A phenylalanine on the bacterial Tat proofreading chaperone DmsD sits where two parts of a binding site meet. To one side, the target's helices cradle the fourth helix of an 88-residue minibinder. To the other, a short target strand pairs with the binder's tail.

The target sequence: MSRTAHYAAAFNVLGICYLFPPDDDSNRAAMRLFTLPGFAQQWPCEVDDTLCLQLSRTAAAGTETLKSAWQSLFAGPGALPAPPWGSVYLDAEGLLQGDSTLALSAFLKQERLKLNTPYPEPADHIGLILFQAAVLASEMRGAAVDTTASSQHLMNWLPRYAQRLDTHGNSPFYSALTRLALTTVQSFIKA

The starting binder: SKVEELKQKMKDFYGMTDKEAEEFIEEIKDDLKNKEILDAILEIADYIPENFPDLTDEERKNRLLKEIMLIISLIQAKNMGIASREGQ

Modelled complex:
């Protein structure tokens, strides 16, 4: 598999982990990957050994523990401790339909990207942006990788999301997953 | 069948026992119902021993299993159409 194909696969794995609960059939292969020895050897970028160990240990703890964390962080009920949408971190007071939401909408229209998700998440949900990044990575045109989704619609808030999740999320798995997402997106933009 | 072909490759080129290969195939049996996934897995199973001849059987096996999980995730996401390009 080429390096750009590995980025597309990595973005899809990450997107699945955010969008689907860990006991969903769609998430089985992604969750299984994190339990395999040296999974990062097939990751498209270098991953810190401490991060790999935290992911593998917390993934191995089982889907019941992870399902509870996923529900608290992504589904509710109630206010989410680290809301997984770009507008919360980018727009004044987290307003819906702010400048970042309009920019993403324009990007989707310009790129002729559509979203079809089983959950009513806004388009700037971290999982949905990762799937957008995967499409762009898999459909390279010419010599350059199109990093627009990653650089203009994710990286501008992902560090703040990761910090919020570390402080308030109370989940070693999702904290490690988000650090992996941050490392992967940073590497992709520089590639 | 292509599934039996995969099982035989796992035994012949990856040092897996009959029981190990059967257990892993059972684990992913529902994924293997997708012809695109099965064909991609067979292609990966040929690629690894040809391109990494110096790996031990255990190293080849671990690489195979990780590549299988990556490709299942990729093809499932693509086929779900969560993000896709319109008519291009």
């Amino acid at each position: 598999m080429s390096r750009t194909a590995h980025y597309a696969a990595a973005f899809n794995v990450l997107g699945i982990c955010y969008l689907f609960p860990p006991d969903d059939d769609s998430n089985r292969a992604a969750m299984r990957l994190f339990t395999l020895p040296g999974f990062a050897q097939q990751w498209p970028c270098e991953v810190d050994d401490t991060l790999c160990l935290q992911l593998s240990r917390t993934a191995a703890a089982g889907t019941e523990t992870l399902k509870s964390a996923w529900q608290s962080l992504f589904a509710g009920p109630g206010a989410l401790p680290a809301p997984p949408w770009g507008s919360v971190y980018l727009d004044a007071e987290g307003l819906l339909q702010g400048d970042s939401t309009l920019a993403l909408s324009a990007f989707l229209k310009q790129e002729r990207l559509k979203l079809n998700t089983p959950y009513p998440e806004p388009a700037d949900h971290i999982g949905l942006i990762l799937f957008q990044a995967a499409v762009l990575a898999s459909e390279m045109r010419g010599a350059a990788v199109d990093t627009t989704a990653s650089s203009q619609h994710l990286m501008n808030w992902l560090p703040r999301y990761a910090q919020r999740l570390d402080t308030h999320g109370n989940s070693p798995f999702y904290s490690a997953l988000t650090r992996l997402a941050l490392t992967t997106v940073q590497s992709f933009i520089k590639a | 069948s292509k599934v039996e072909e995969l099982k035989q490759k796992m035994k012949d080129f990856y040092g897996m026992t009959d029981k190990e290969a059967e257990e892993f195939i059972e684990e992913i049996k529902d994924d293997l119902k997708n012809k695109e996934i099965l064909d991609a897995i067979l292609e990966i199973a040929d690629y690894i021993p040809e391109n990494f001849p110096d790996l031990t059987d255990e190293e080849r096996k671990n690489r195979l299993l990780k590549e299988i999980m990556l490709i299942i995730s990729l093809i499932q996401a693509k086929n779900m159409g969560i993000a896709s390009r319109e008519g291009q």

Every structure and effect described here comes from computational prediction, with nothing measured. Each design adds one mutation to the baseline, the best binder up to that point.

The first design changes serine 73 to aspartate. The serine, on the fourth helix, only grazes the target's Asn12, Val13, Ile16, Ala29 and Ala30. Predicted binding strength is far lower than for the baseline. The aspartate presses against target Val13 and Ala29 and hydrogen bonds to the backbone of Ala30, but burying a charge in this largely nonpolar spot probably costs more than the bond repays.

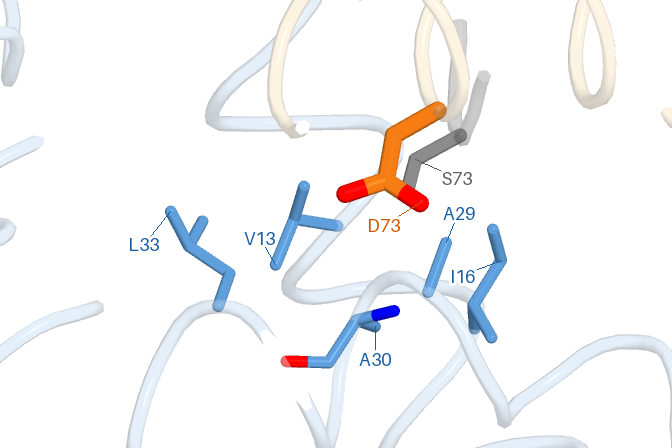
Serine 73 to aspartate, with the old side chain in gray, the new one in orange and target residues, including Val13, Ala29 and Ala30, in blue. These views use one predicted model apiece and draw its polar contacts as dashes; only those that persist from model to model count as bonds in the text.

A turn earlier, the mutation is methionine 69 to isoleucine, at a residue lying against the target's Ala29, Arg32 and Leu33. The computed verdict is a loss. Isoleucine keeps those partners, but the binder's Leu70, Ile72 and Met80 each give up a contact. Branching close to the backbone may disturb how the helix seats.

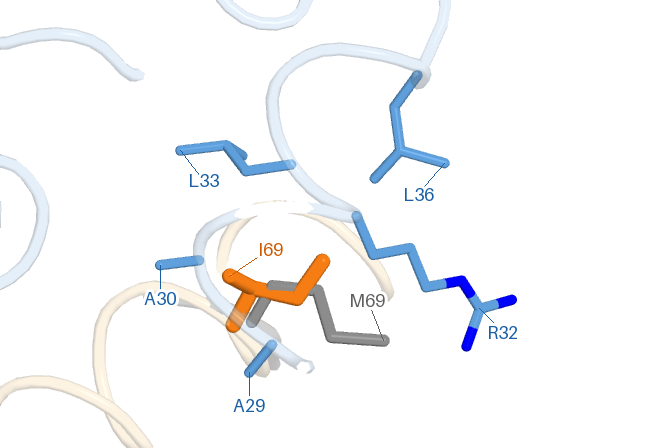
Methionine 69 to isoleucine, beside target Ala29, Arg32 and Leu33.

Next comes glutamate 67 to arginine, where the original side chain rests on target Gln42. The prediction is that this leaves the binder holding less tightly. Arginine hydrogen bonds to Gln42, while the binder's Lys66 loses its own bond to that residue and Leu70 slips off target Leu33 and Gln42. Those losses may outweigh the contacts gained farther along the helix.

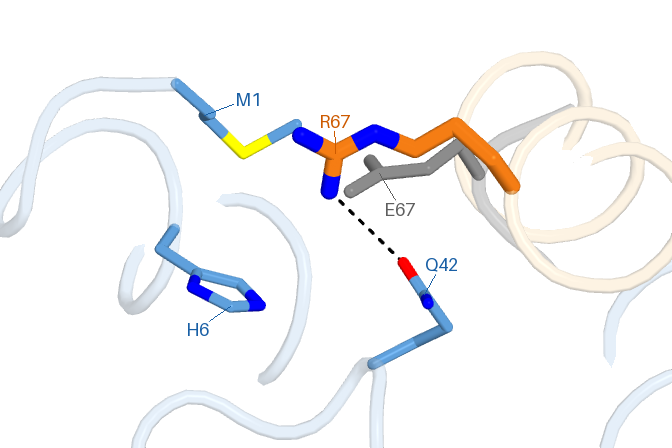
Glutamate 67 to arginine, with target Met1, His6 and Gln42.

Changing arginine 63 to proline replaces a residue early in the fourth helix that just brushes target Gln42. This is expected to make a far worse binder. Proline finds no stable partner, binder Leu65 leaves target Leu36, and binder Lys66 loses its hydrogen bonds to target Gln41 and Gln42. Proline lacks the amide hydrogen that helices rely on, so it probably distorts the stretch that positions these neighbors.

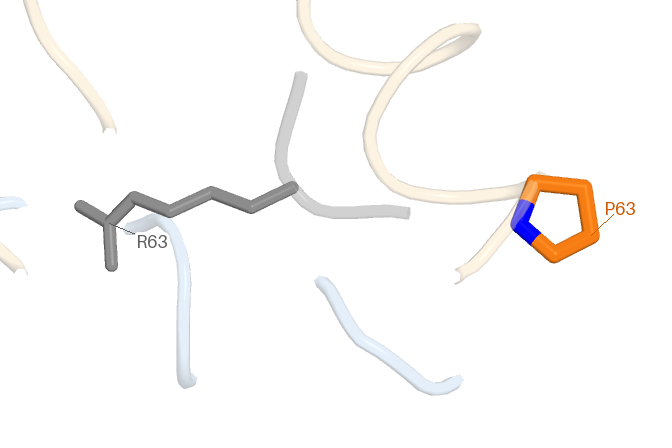
Arginine 63 to proline, with the old binder laid onto the new pose and no target residue near enough to draw.

On the second helix, a design changes isoleucine 28 to arginine. The isoleucine makes only glancing contact with the target's Arg28. Modelled binding comes out far weaker than the baseline's. The new arginine lies near target Arg32, and the binder's Glu27, Leu65 and Lys66 all lose some packing. Repulsion between positive charges is a likely cause, perhaps along with poorer packing inside the binder.

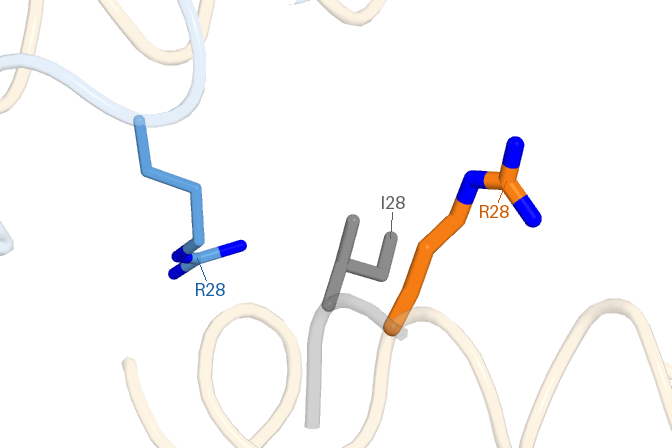
Isoleucine 28 to arginine on the binder, near the target's own Arg28.

Methionine 69 to proline returns to the side chain that spans target Ala29, Arg32 and Leu33. The predicted result is a large loss. Proline still meets Ala29 and Leu33 but no longer reaches Arg32, which also loses its salt bridge to binder Glu27. A shorter side chain and a disrupted helix probably both contribute.

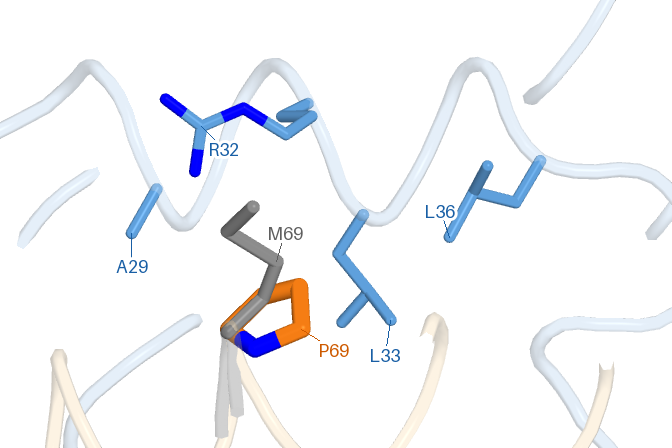
Methionine 69 to proline, facing target Ala29, Arg32, Leu33 and Leu36.

In the loop after the fourth helix, the mutation is isoleucine 82 to asparagine. The isoleucine nestles among target Leu19, Phe20 and Phe131, the phenylalanine at the junction, while its backbone hydrogen bonds to that of target Asn116. The binder is predicted to hold far less tightly. Its placement is too uncertain to read new contacts from, but a polar amide is plausibly a poor substitute in so greasy a pocket.

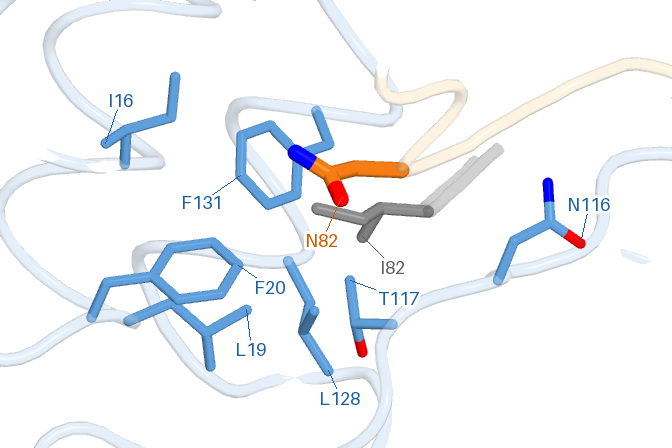
Isoleucine 82 to asparagine, among target Leu19, Phe20, Asn116 and Phe131.

Farther along the tail is glutamate 86 to tryptophan. The glutamate lies against target Arg112 and Lys114, with a backbone hydrogen bond to Arg112. In the model, this makes an essentially unchanged binder, so the starting sequence remains the baseline. Tryptophan keeps the same contacts, and its large ring apparently finds nothing more to grip.

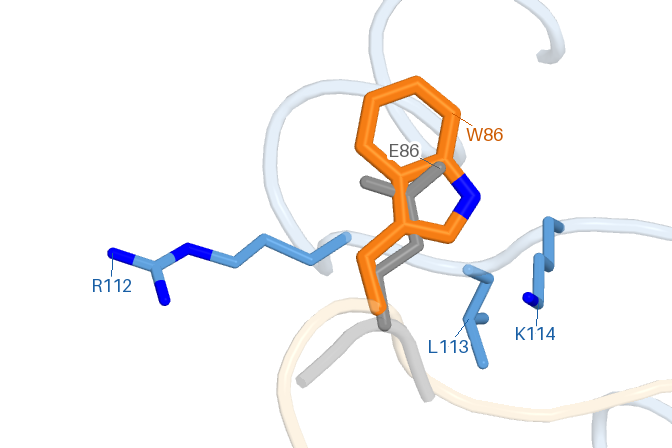
Glutamate 86 to tryptophan, alongside target Arg112, Leu113 and Lys114.

Glutamate 86 to lysine reverses the charge of that same side chain beside target Arg112 and Lys114. Computed binding strength is higher than for the baseline, and the mutation is carried forward. Lysine keeps the backbone bond but loses the packing, while far away binder Asn62 gains a hydrogen bond to the backbone of target Pro37. These contacts do not explain the gain, particularly with positive neighbors so close.

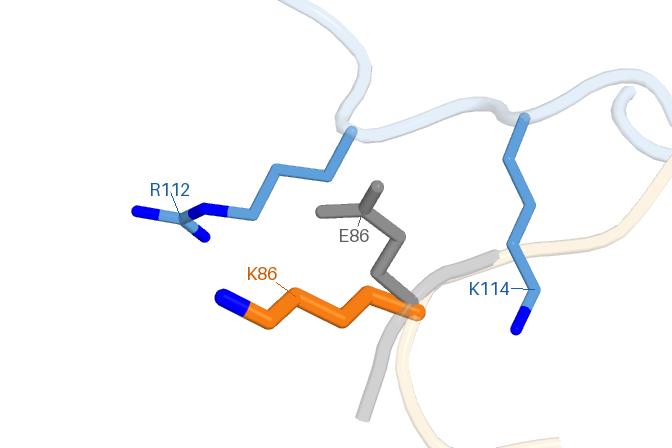
Glutamate 86 to lysine, with target Arg112 and Lys114.

On this baseline, serine 73 to valine replaces the small polar residue that skims target Asn12, Val13, Ile16, Ala29 and Ala30. The predicted verdict is a gain, and valine joins the baseline. It fits against Asn12, Val13, Ala29 and Ala30, turning near misses into packing. Together with the aspartate result, this suggests a hollow that prefers a compact hydrophobic group.

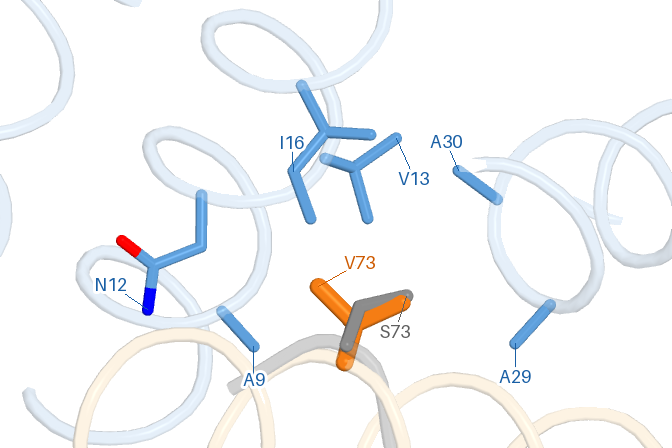
Serine 73 to valine, surrounded by target Asn12, Val13, Ala29 and Ala30.

The next design changes asparagine 62 to histidine, at a fourth-helix residue now only lightly touching target Pro37. The binder is expected to hold about as tightly, and asparagine stays. The histidine ring does settle against Pro37, but a contact at the rim of the site may be worth little.

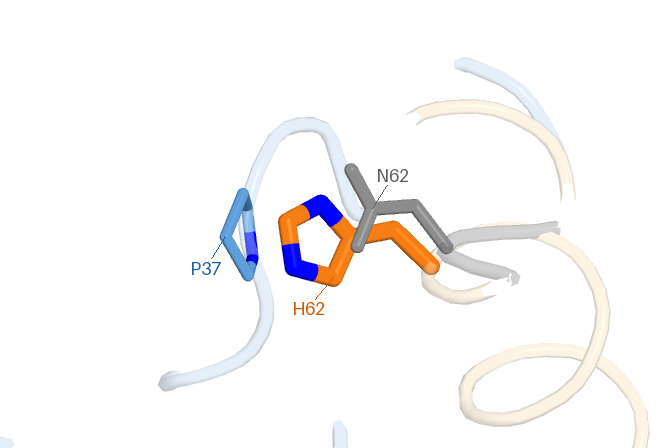
Asparagine 62 to histidine, next to target Pro37.

Methionine 69 to phenylalanine puts a ring where a flexible chain meets target Ala29, Arg32 and Leu33. The model gives a binder of about the same strength, so methionine is retained. Phenylalanine keeps those contacts and reaches target Leu36, which binder Leu65 lets go. Given the isoleucine and proline results, this position seems to accept long hydrophobic side chains that sit comfortably in a helix.

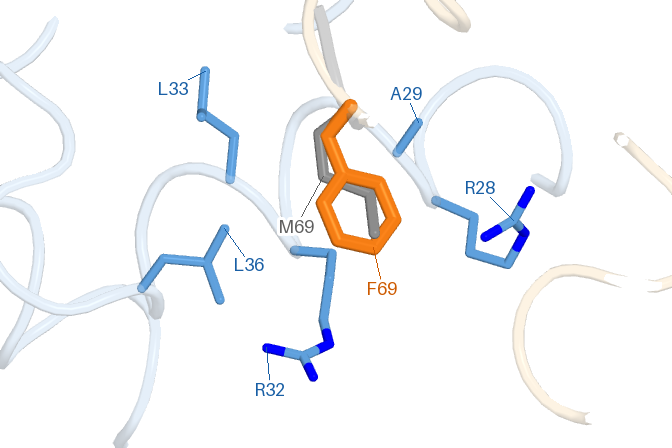
Methionine 69 to phenylalanine, against target Ala29, Arg32, Leu33 and Leu36.

Lysine 66 to alanine shortens another fourth-helix residue. The lysine touches target Leu33, Leu36, Gly38, Phe39 and Gln42, and hydrogen bonds to Gln41, Gln42 and the backbone of Pro37 and Gly38. Predicted binding is stronger than the baseline's, and the mutation is kept.

Alanine touches only target Gly38 and Gln42, but binder Arg63 now hydrogen bonds to Gln42, and binder Glu67 to the backbone of target Met1. Perhaps confining a long, charged chain costs more than its bonds return, or its removal lets the neighbors settle in.

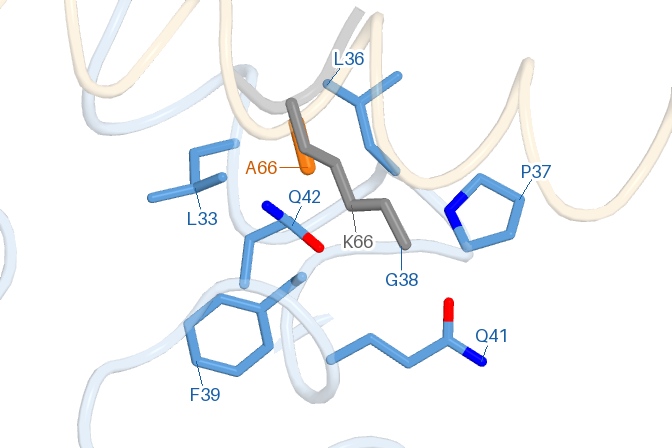
Lysine 66 to alanine, near target Leu36, Pro37, Gly38, Gln41 and Gln42.

In the binder's short strand, the mutation is arginine 85 to leucine. The arginine forms salt bridges with target Glu111 and Glu139, though it also sits near the target's positive Arg141. The computed verdict is neutral, and arginine stays. Leucine instead leans on target Leu113, Val135 and Glu139, so nonpolar packing and relief from repulsion may offset the lost bridges.

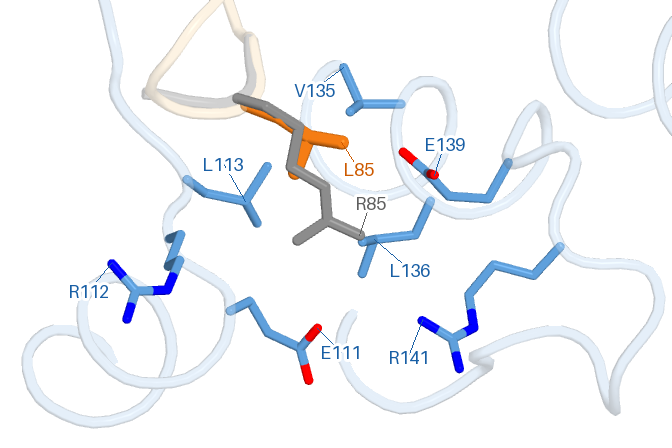
Arginine 85 to leucine, with target Glu111, Leu113, Val135, Glu139 and Arg141.

Lysine 86 to glutamate restores the starting residue. In the current baseline, the lysine rests on target Arg112 and bonds to it through the backbone. The prediction leaves the binder holding about as tightly, so lysine remains. Glutamate keeps the backbone pairing and regains target Lys114. Lysine's earlier advantage does not show in this background, which argues against a firm charge preference.

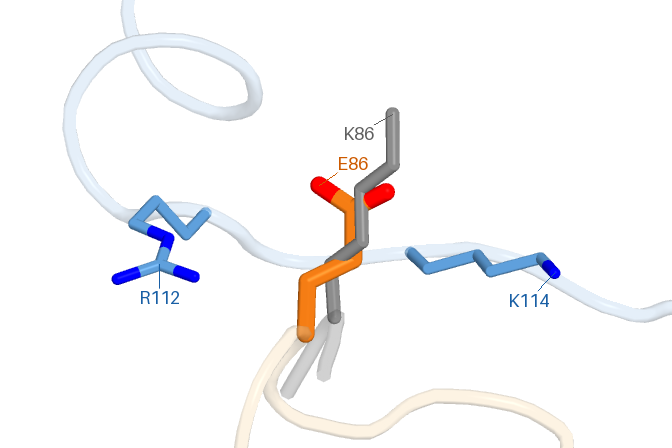
Lysine 86 to glutamate, beside target Arg112 and Lys114.

Back on the second helix, aspartate 31 to glutamate lengthens a side chain that forms a salt bridge with target Arg28. This makes for much the same binder in the model, and the baseline stands. The bridge persists, suggesting that either acid can reach the flexible arginine.

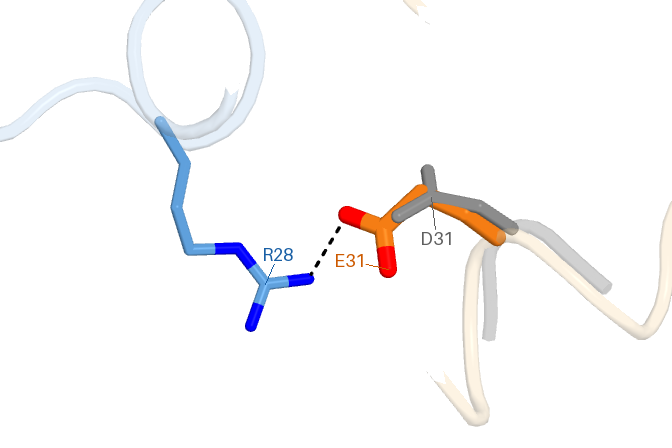
Aspartate 31 to glutamate, opposite target Arg28.

Alanine 77 to serine adds a hydroxyl to a fourth-helix residue that sits against target Asn12. Predicted binding strength is about level with the baseline, which keeps its alanine. Serine makes the same contact, probably because it is similarly small and has a polar partner.

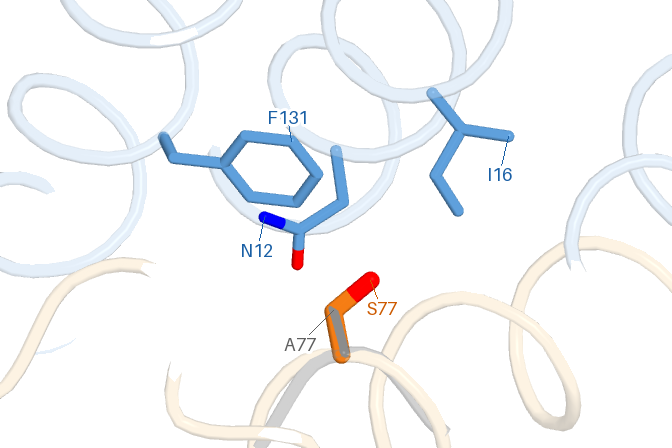
Alanine 77 to serine, with target Asn12, Ile16 and Phe131.

The best design overall combines lysine 66 to alanine, serine 73 to valine and glutamate 86 to lysine. It is predicted to bind far better than the start, with a confidently modelled interface.

Its sequence: SKVEELKQKMKDFYGMTDKEAEEFIEEIKDDLKNKEILDAILEIADYIPENFPDLTDEERKNRLLAEIMLIIVLIQAKNMGIASRKGQ

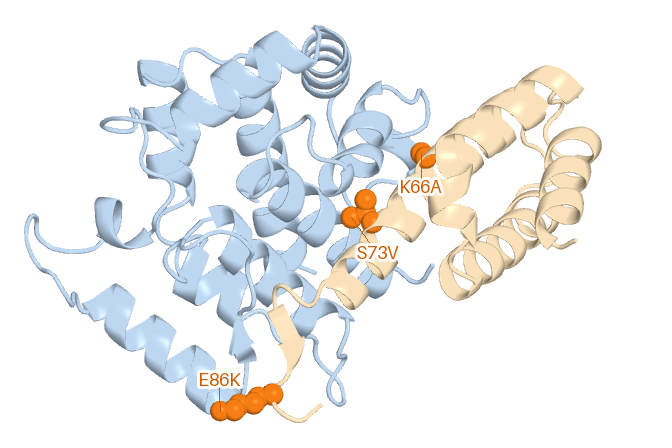
The whole final complex, with the target in pale blue, the binder in pale orange and the side chains that differ from the start as orange spheres.

Against DmsD, the predictions favor an unbroken helix with a mostly hydrophobic face. On the binder, that means a small residue at 66, a long nonpolar one such as methionine or phenylalanine at 69, a compact hydrophobic one at 73, and alanine or serine at 77. Binder Leu70 and Leu74 extend that face, though neither is varied here. Beyond the helix, binder Ile82 fills the pocket at target Phe131, and the tail pairs with the target through its backbone, leaving latitude in the side chains at 85 and 86. Acidic residues at binder positions 27 and 31 meet the target's Arg32 and Arg28.

The choices that the predictions disfavor in the binder are proline in the contact helix, isoleucine at 69, a buried acid at 73, a polar amide at 82, and arginine at 28 or 67.